Q: What chemical problem does this site on a Sulfurimonas chitinase pose for a binder?

A: It is made mostly of loops rich in glutamate and aspartate, with tyrosines among them. A binder must compensate these acids for the water it displaces while fitting around the aromatic rings. All structures and binding effects here are computed, and none has been measured.

Q: These are the starting sequences.

Target: MKKVNRATLIEMIKNNVDITDVDTSGITDMSELFEGCMTFNQNISGWDVSNVENMYEMFYECEEFNQDISKWDVSNVKDMSYMLSECVLFSQDISKWDVSSVEDMDDIFRGCEIVEENKPKFNK

Minibinder, 93 residues: MKSLDDAKRYAQIGAKKLEDQGINVKKAEVRPADKDTFEPILYLERDGKKLKVSAYVRIADVDGKKGERAVSRDVRHAARRGLKANGLPAYQQ

Predicted structure:
Amino acid sequence: MKKVNRATLIEMIKNNVDITDVDTSGITDMSELFEGCMTFNQNISGWDVSNVENMYEMFYECEEFNQDISKWDVSNVKDMSYMLSECVLFSQDISKWDVSSVEDMDDIFRGCEIVEENKPKFNK
Amino acid sequence: MKSLDDAKRYAQIGAKKLEDQGINVKKAEVRPADKDTFEPILYLERDGKKLKVSAYVRIADVDGKKGERAVSRDVRHAARRGLKANGLPAYQQ
């Protein structure tokens, strides 16, 4: 597995290379990473996101994205605003996510098909 | 008006992000729309075609803790919606 930083990962995404098996463990900021990648649906379930703090608009308008990210460790994420907004096909069960660190949660699921039972419970 | 100056600066940040993503922004401006709102306006060029797009932002959001992010986001989203509506590429690739 090739360890990547944010800049390298962005370049790989631009070039449509296979990113399913990259080592993301060094990344803390994944904001806007796939913003507007309307056809993106690679299986990134194996990514290590445990050090990520920022997922702002990470999948904004990823209209085909519906990969099983339920096993992601999101416990350090502070910002999820618009993370899955307009992911019109996204319906995975992420109700078990530890979202206790999330401070910004505006419109995470706007335009998604995900049912309430599959959404995590945010602290208020 | 300070809020208007802030909105102009934040719209330019959104315009620069669009340019970094391959969308040519010829001009960005902001004008009052009504007592509570500003209208950021972007003049775009894509595939040899010119397009004018508008966003709608509340003054309270401009003055808020996340005003830069909110205005930059709204102008970027308006640009992409306008490009899509005119059959133009809204994103790279």
């Amino acid at each position: 597995m090739k360890k990547v930083n944010r800049a390298t990962l962005i370049e790989m995404i631009k070039n449509n290379v296979d990113i399913t098996d990259v080592d993301t463990s060094g990344i803390t900021d994944m904001s806007e990473l796939f913003e507007g990648c309307m056809t993106f649906n690679q299986n990134i379930s194996g990514w290590d996101v445990s050090n990520v703090e920022n997922m702002y608009e990470m999948f904004y308008e990823c209209e085909e994205f519906n990969q099983d990210i339920s096993k992601w460790d999101v416990s350090n994420v502070k910002d999820m605003s618009y993370m899955l907004s307009e992911c019109v096909l996204f319906s995975q069960d992420i109700s078990k996510w530890d979202v206790s660190s999330v401070e910004d949660m505006d419109d995470i699921f706007r335009g998604c098909e995900i049912v309430e039972e599959n959404k995590p419970k945010f602290n208020k | 008006m300070k809020s208007l100056d802030d909105a102009k600066r934040y719209a330019q940040i959104g315009a620069k992000k669009l340019e970094d993503q391959g969308i040519n922004v010829k001009k960005a401006e902001v004008r009052p729309a009504d007592k509570d709102t500003f209208e950021p306006i972007l003049y775009l060029e894509r595939d040899g075609k010119k397009l004018k797009v508008s966003a709608y932002v509340r003054i309270a959001d401009v003055d808020g803790k996340k005003g830069e992010r909110a205005v930059s986001r709204d102008v970027r989203h308006a640009a992409r919606r306008g490009l899509k509506a005119n059959g133009l590429p809204a994103y790279q690739q």

How do they meet?

A: Mainly through the binder's third helix, with help from its first helix and loops. Each mutant alters the binder and is compared with the baseline, the best design so far.

Q: What does Q93R do? Gln93, the binder's terminal residue, has no lasting contact with the target.

A: It is predicted to be tolerated. Arginine finds no partner either, and the baseline stays.

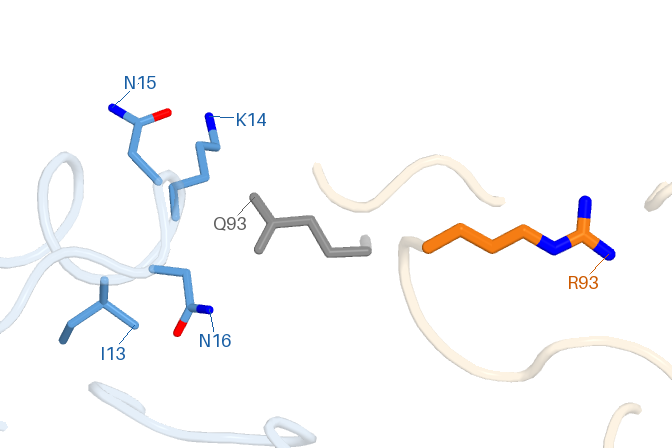
Q93R near target Ile13, Lys14, Asn15 and Asn16, with the old side chain gray, the new one orange and target residues blue. In every panel, a dashed line is a polar contact in that particular model; the text goes by what most predictions agree on, which may be fewer bonds.

Q: And K16D, in the first helix, where Lys16 does not engage the target?

A: Predicted binding is essentially unchanged, so it is not kept. Aspartate also stays clear of the target, probably why the charge reversal matters little.

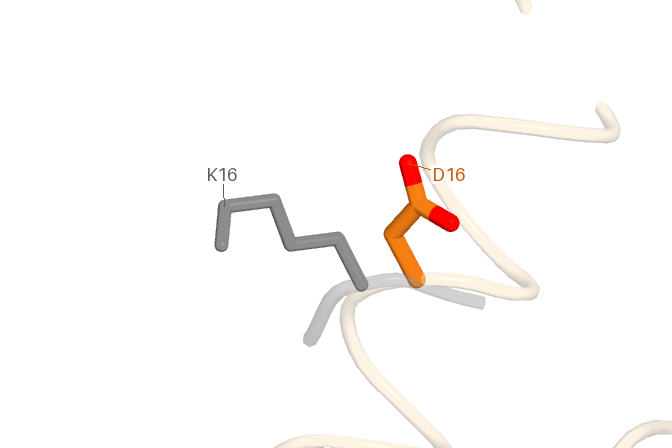
K16D, with no target residue close enough to draw.

Q: Q92R changes a loop glutamine that has no regular partner. What happens?

A: This mutant is predicted to bind more tightly and becomes the baseline. Arg92 rests against target Cys37, and binder Arg80 and Ala90 meet Met38, though links to target Glu57 and Glu61 are lost. Closer packing around that loop may explain the gain.

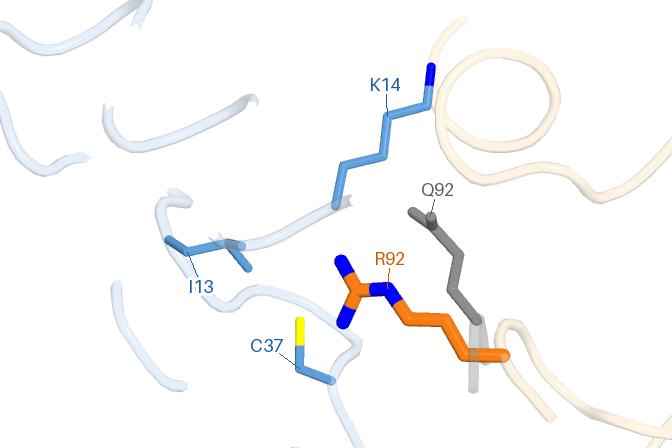
Q92R with target Ile13, Lys14 and Cys37, the old binder overlaid on the new pose.

Q: What about R81Q? Arg81, in the third helix, only grazes target Glu61 and Glu63.

A: It is predicted to be highly advantageous and is carried forward. Gln81 also just brushes those acids, while binder Arg73 gains a salt bridge to target Glu57 and other contacts lapse. These shifts do not clearly explain so large a gain.

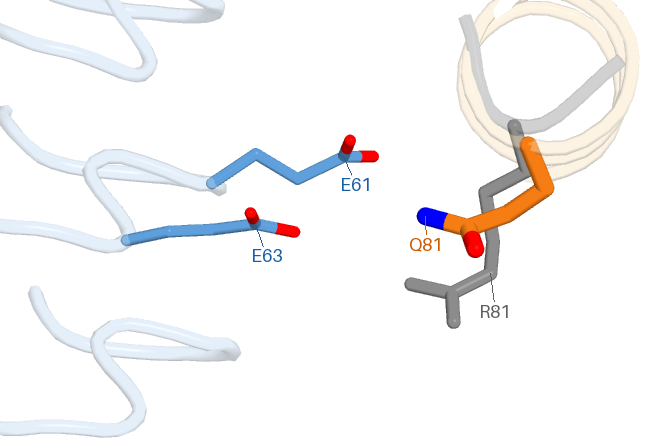
R81Q with target Glu61 and Glu63.

Q: In the same helix, Arg76 lies against target Glu35 and forms salt bridges with it and Glu57. How does R76F fare?

A: It is predicted to be severely damaging and is dropped. No reliable binding arrangement emerges, plausibly because a nonpolar ring cannot compensate those carboxylates.

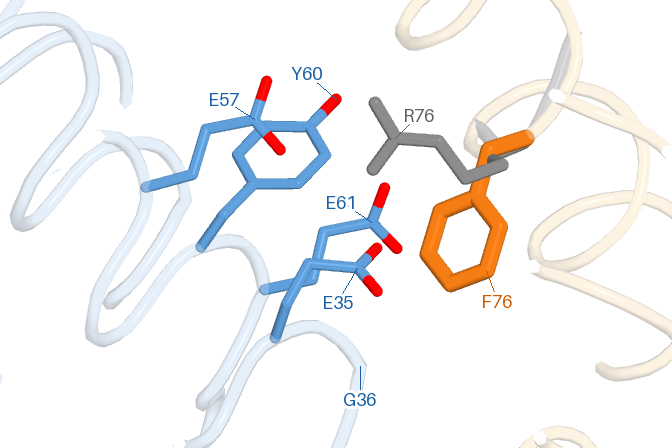
R76F overlaid on the earlier pose, with target Glu35, Gly36, Glu57, Tyr60 and Glu61.

Q: What if D20E and Q81N come together? Asp20, in the first helix, has no partner, and Gln81 brushes target Glu61 and Glu63.

A: The pair is predicted to bind far more weakly and is discarded. The complex is too uncertain to read. Asparagine may be too short to reach the acids, but the two effects cannot be separated.

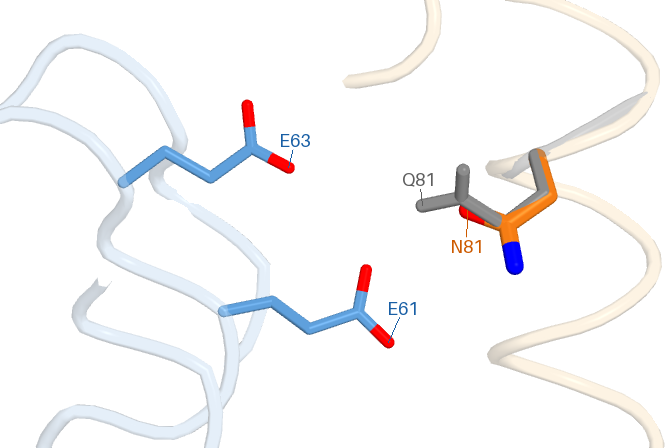
Q81N overlaid on the earlier pose, with target Glu61 and Glu63.

Q: And K49R, at a lysine in the third strand that makes no consistent contact?

A: It is predicted to be neutral, leaving the baseline in place. Arginine keeps the charge and likewise stays off the target.

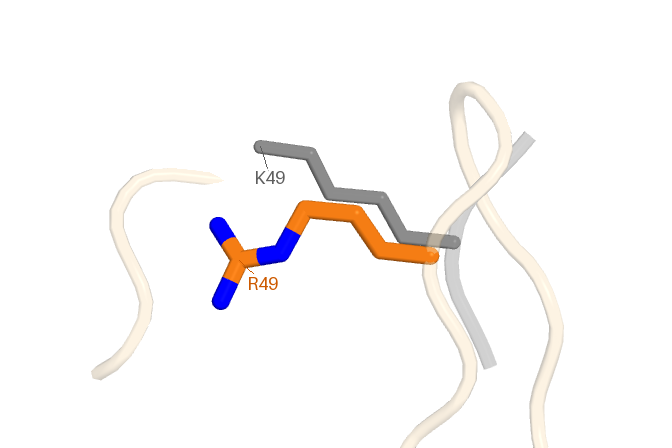
K49R, with no target residue within drawing range.

Q: In the baseline, Arg92 hydrogen-bonds to the backbone of target Leu33, pairs backbone to backbone with Gly36, and leans on Gly36 and Cys37. What does R92F do?

A: The swap is predicted to be tolerated, but is not adopted. Phenylalanine holds no persistent contact, and binder Tyr91 leaves target Met38. Arginine's contacts therefore seem dispensable, and may not account for its earlier gain.

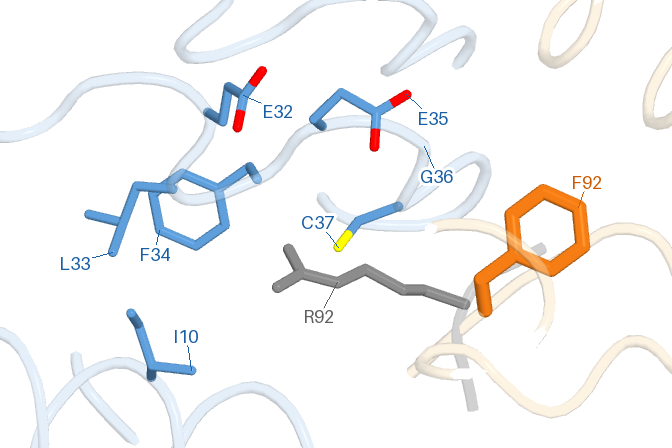
R92F with target Ile10 and the stretch from Glu32 to Cys37.

Q: R73A and H77Y both alter the third helix. Arg73 hydrogen-bonds to target Tyr56 and Tyr82, pairs with Glu57 and lies against Tyr60 and Tyr82, while His77 hydrogen-bonds to Glu61. What is the result?

A: Together they are predicted to be advantageous, and both enter the baseline. Ala73 still nestles against target Tyr60 and Tyr82, with its backbone hydrogen-bonded to Tyr60, and Tyr77 covers Glu61 and Glu86. Binder Asp74 gains a salt bridge to target Arg110, while binder Lys66 and Arg80 settle against Asp106 and Glu61 respectively. The helix may seat more closely, though neither mutation can be credited alone.

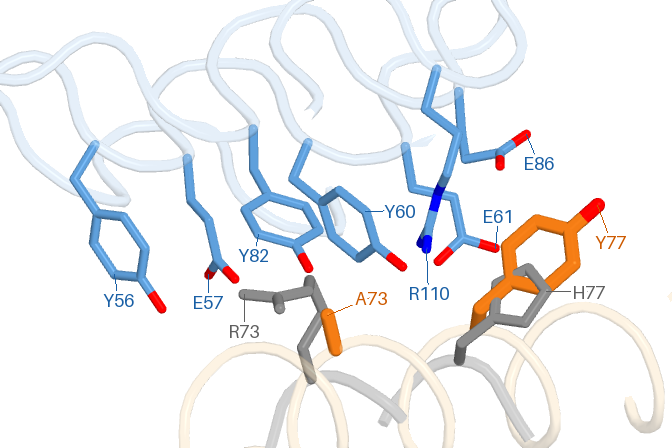
R73A and H77Y with target Tyr56, Glu57, Tyr60, Glu61, Tyr82, Glu86 and Arg110.

Q: What about R76G, at the arginine bridging target Glu35 and Glu57?

A: Binding is predicted to be much weaker, so Arg76 stays. Glycine makes no stable contact and the binder sits differently. As with phenylalanine, the lost charge pairing is the likely cause, and glycine may also loosen the helix.

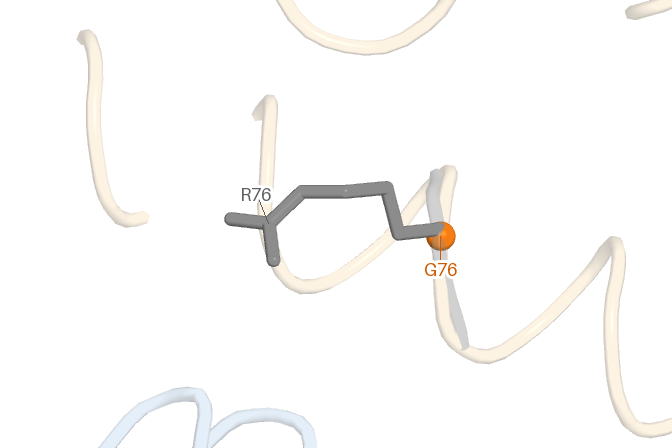
R76G, the old binder overlaid on the new pose, with no target residue near enough to draw.

Q: Tyr77 covers target Glu61 and Glu86. How does Y77T compare?

A: It is predicted to bind more weakly and is set aside. Threonine hydrogen-bonds to target Tyr60 and still touches Glu61, but misses Glu86, and binder Arg92 loses its packing against Gly36. The new bond apparently cannot replace the ring's broad surface.

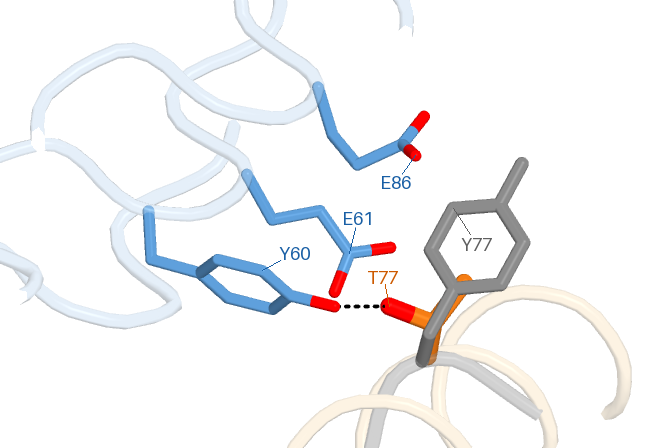
Y77T with target Tyr60, Glu61 and Glu86.

Q: And A73N, where alanine nestles against target Tyr60 and Tyr82?

A: That mutation is predicted to be very damaging, with no trustworthy placement of the binder, so Ala73 remains. Size alone seems insufficient as an explanation, since arginine fitted here earlier. Asparagine may put a polar group too close to the rings, where alanine and arginine offer hydrocarbon.

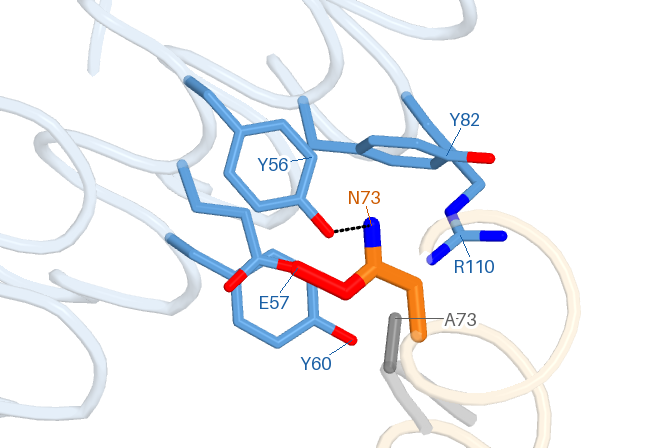
A73N with target Tyr56, Glu57, Tyr60, Tyr82 and Arg110.

Q: Lys66, in a binder loop, forms salt bridges with target Asp104 and Asp106 and rests on the latter. What does K66M do?

A: It is predicted to be tolerated, and the baseline stands. Methionine keeps the packing against Asp106 without the salt bridges, which may be too exposed to water to contribute much.

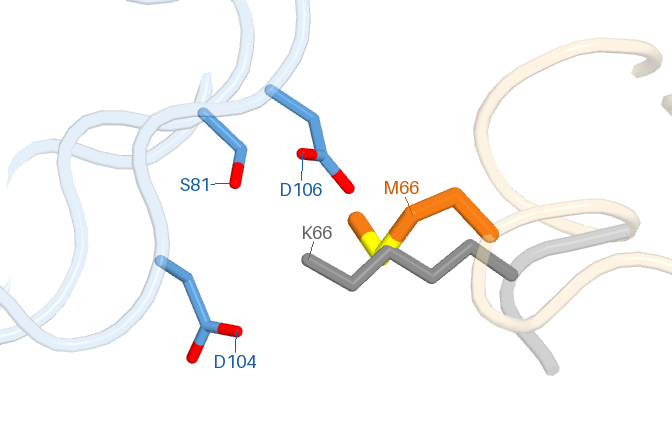
K66M with target Ser81, Asp104 and Asp106.

Q: Gln81 now hydrogen-bonds to target Glu61 and Glu63. What follows from Q81P?

A: Far weaker binding is predicted, and it is not retained. The model gives no dependable complex. Proline cannot donate those bonds and probably distorts the helix.

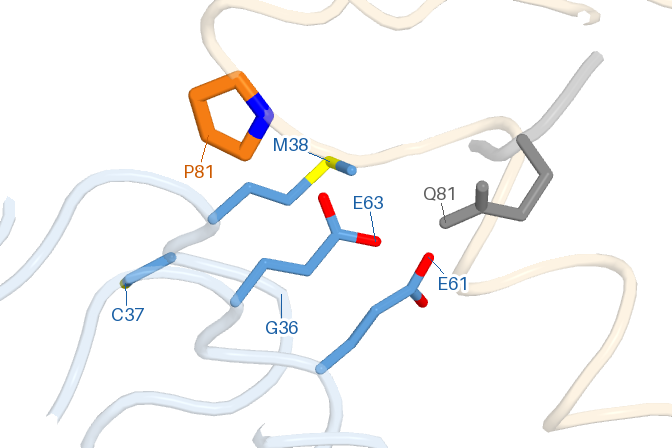
Q81P overlaid on the earlier pose, with target Gly36, Cys37, Met38, Glu61 and Glu63.

Q: What about K66N with R80S? Lys66 pairs with target Asp104 and Asp106. Arg80, in the third helix, bridges Glu35 and Glu61 and lies along Gly36, Met38 and Glu61.

A: The combination is predicted to be strongly damaging and is dropped. Asn66 hydrogen-bonds to target Asp106 and Ser80 to Glu61, but their salt bridges vanish. Binder Arg76 and Arg92 also lose contacts, although Tyr91 gains one with target Gly36. Since position 66 accepts methionine, R80S is the likelier cause, but it is not isolated.

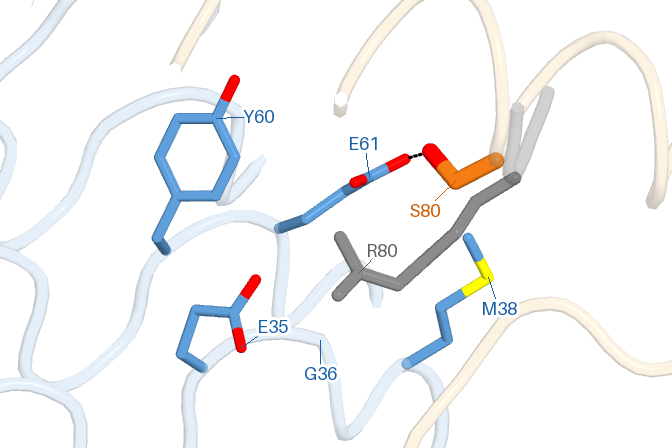
R80S with target Glu35, Gly36, Met38, Tyr60 and Glu61.

Q: And R80Y alone, at that arginine between target Glu35 and Glu61?

A: It is predicted to bind much more weakly, with no credible docking arrangement, so Arg80 stays. Tyrosine supplies bulk, but presumably the site needs a flexible, positive side chain spanning both acids.

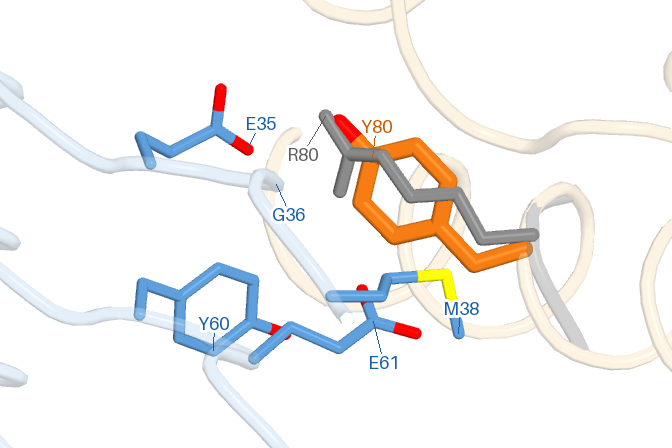
R80Y overlaid on the earlier pose, with target Glu35, Gly36, Met38, Tyr60 and Glu61.

Q: How does Y77R fare, replacing the ring over target Glu61 and Glu86?

A: It is predicted to be highly damaging and is not kept. Arginine touches both acids and forms a salt bridge with Glu86, yet binder Lys66 loses target Asp106 and binder Arg76 loses its packing against Glu35. Tyrosine's shape may seat the helix better than either arginine or threonine.

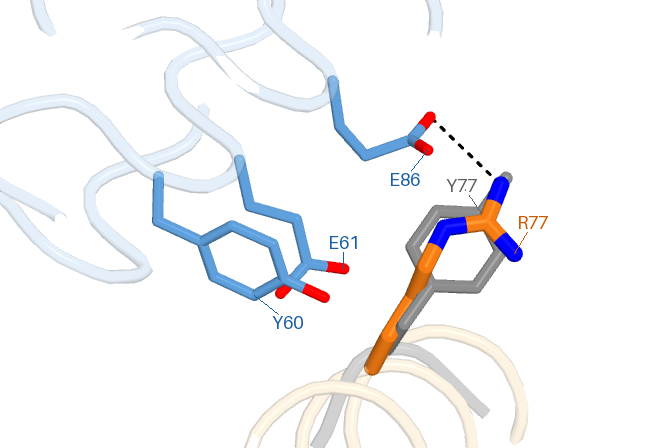
Y77R with target Tyr60, Glu61 and Glu86.

Q: Which design is best overall?

A: The one carrying R73A, H77Y, R81Q and Q92R. It is predicted to bind far more tightly than the start, with a confidently modelled interface.

Its sequence: MKSLDDAKRYAQIGAKKLEDQGINVKKAEVRPADKDTFEPILYLERDGKKLKVSAYVRIADVDGKKGERAVSADVRYAARQGLKANGLPAYRQ

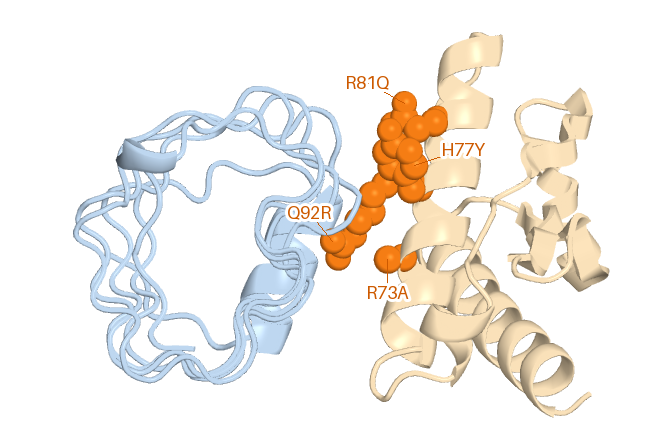
The final complex, with the target pale blue, the binder pale orange and side chains that differ from the start as orange spheres.

Q: What does this target want from a binder?

A: The predictions favor a helix with arginines at 76 and 80, pairing with target Glu35, Glu57 and Glu61. Around them, they favor alanine at 73 against target Tyr60 and Tyr82, tyrosine at 77 over Glu61 and Glu86, and glutamine at 81 beside Glu61 and Glu63. Binder Lys17, Arg69, Asp74 and Lys84 add salt bridges whose worth is untested, while positions 66 and 92 allow some variation.

The predictions argue against removing either central arginine, placing asparagine at 73, shrinking 77 or putting proline at 81. They also discourage adding positive charge indiscriminately: even on this acidic surface, neutral side chains outperform arginine at 77 and 81.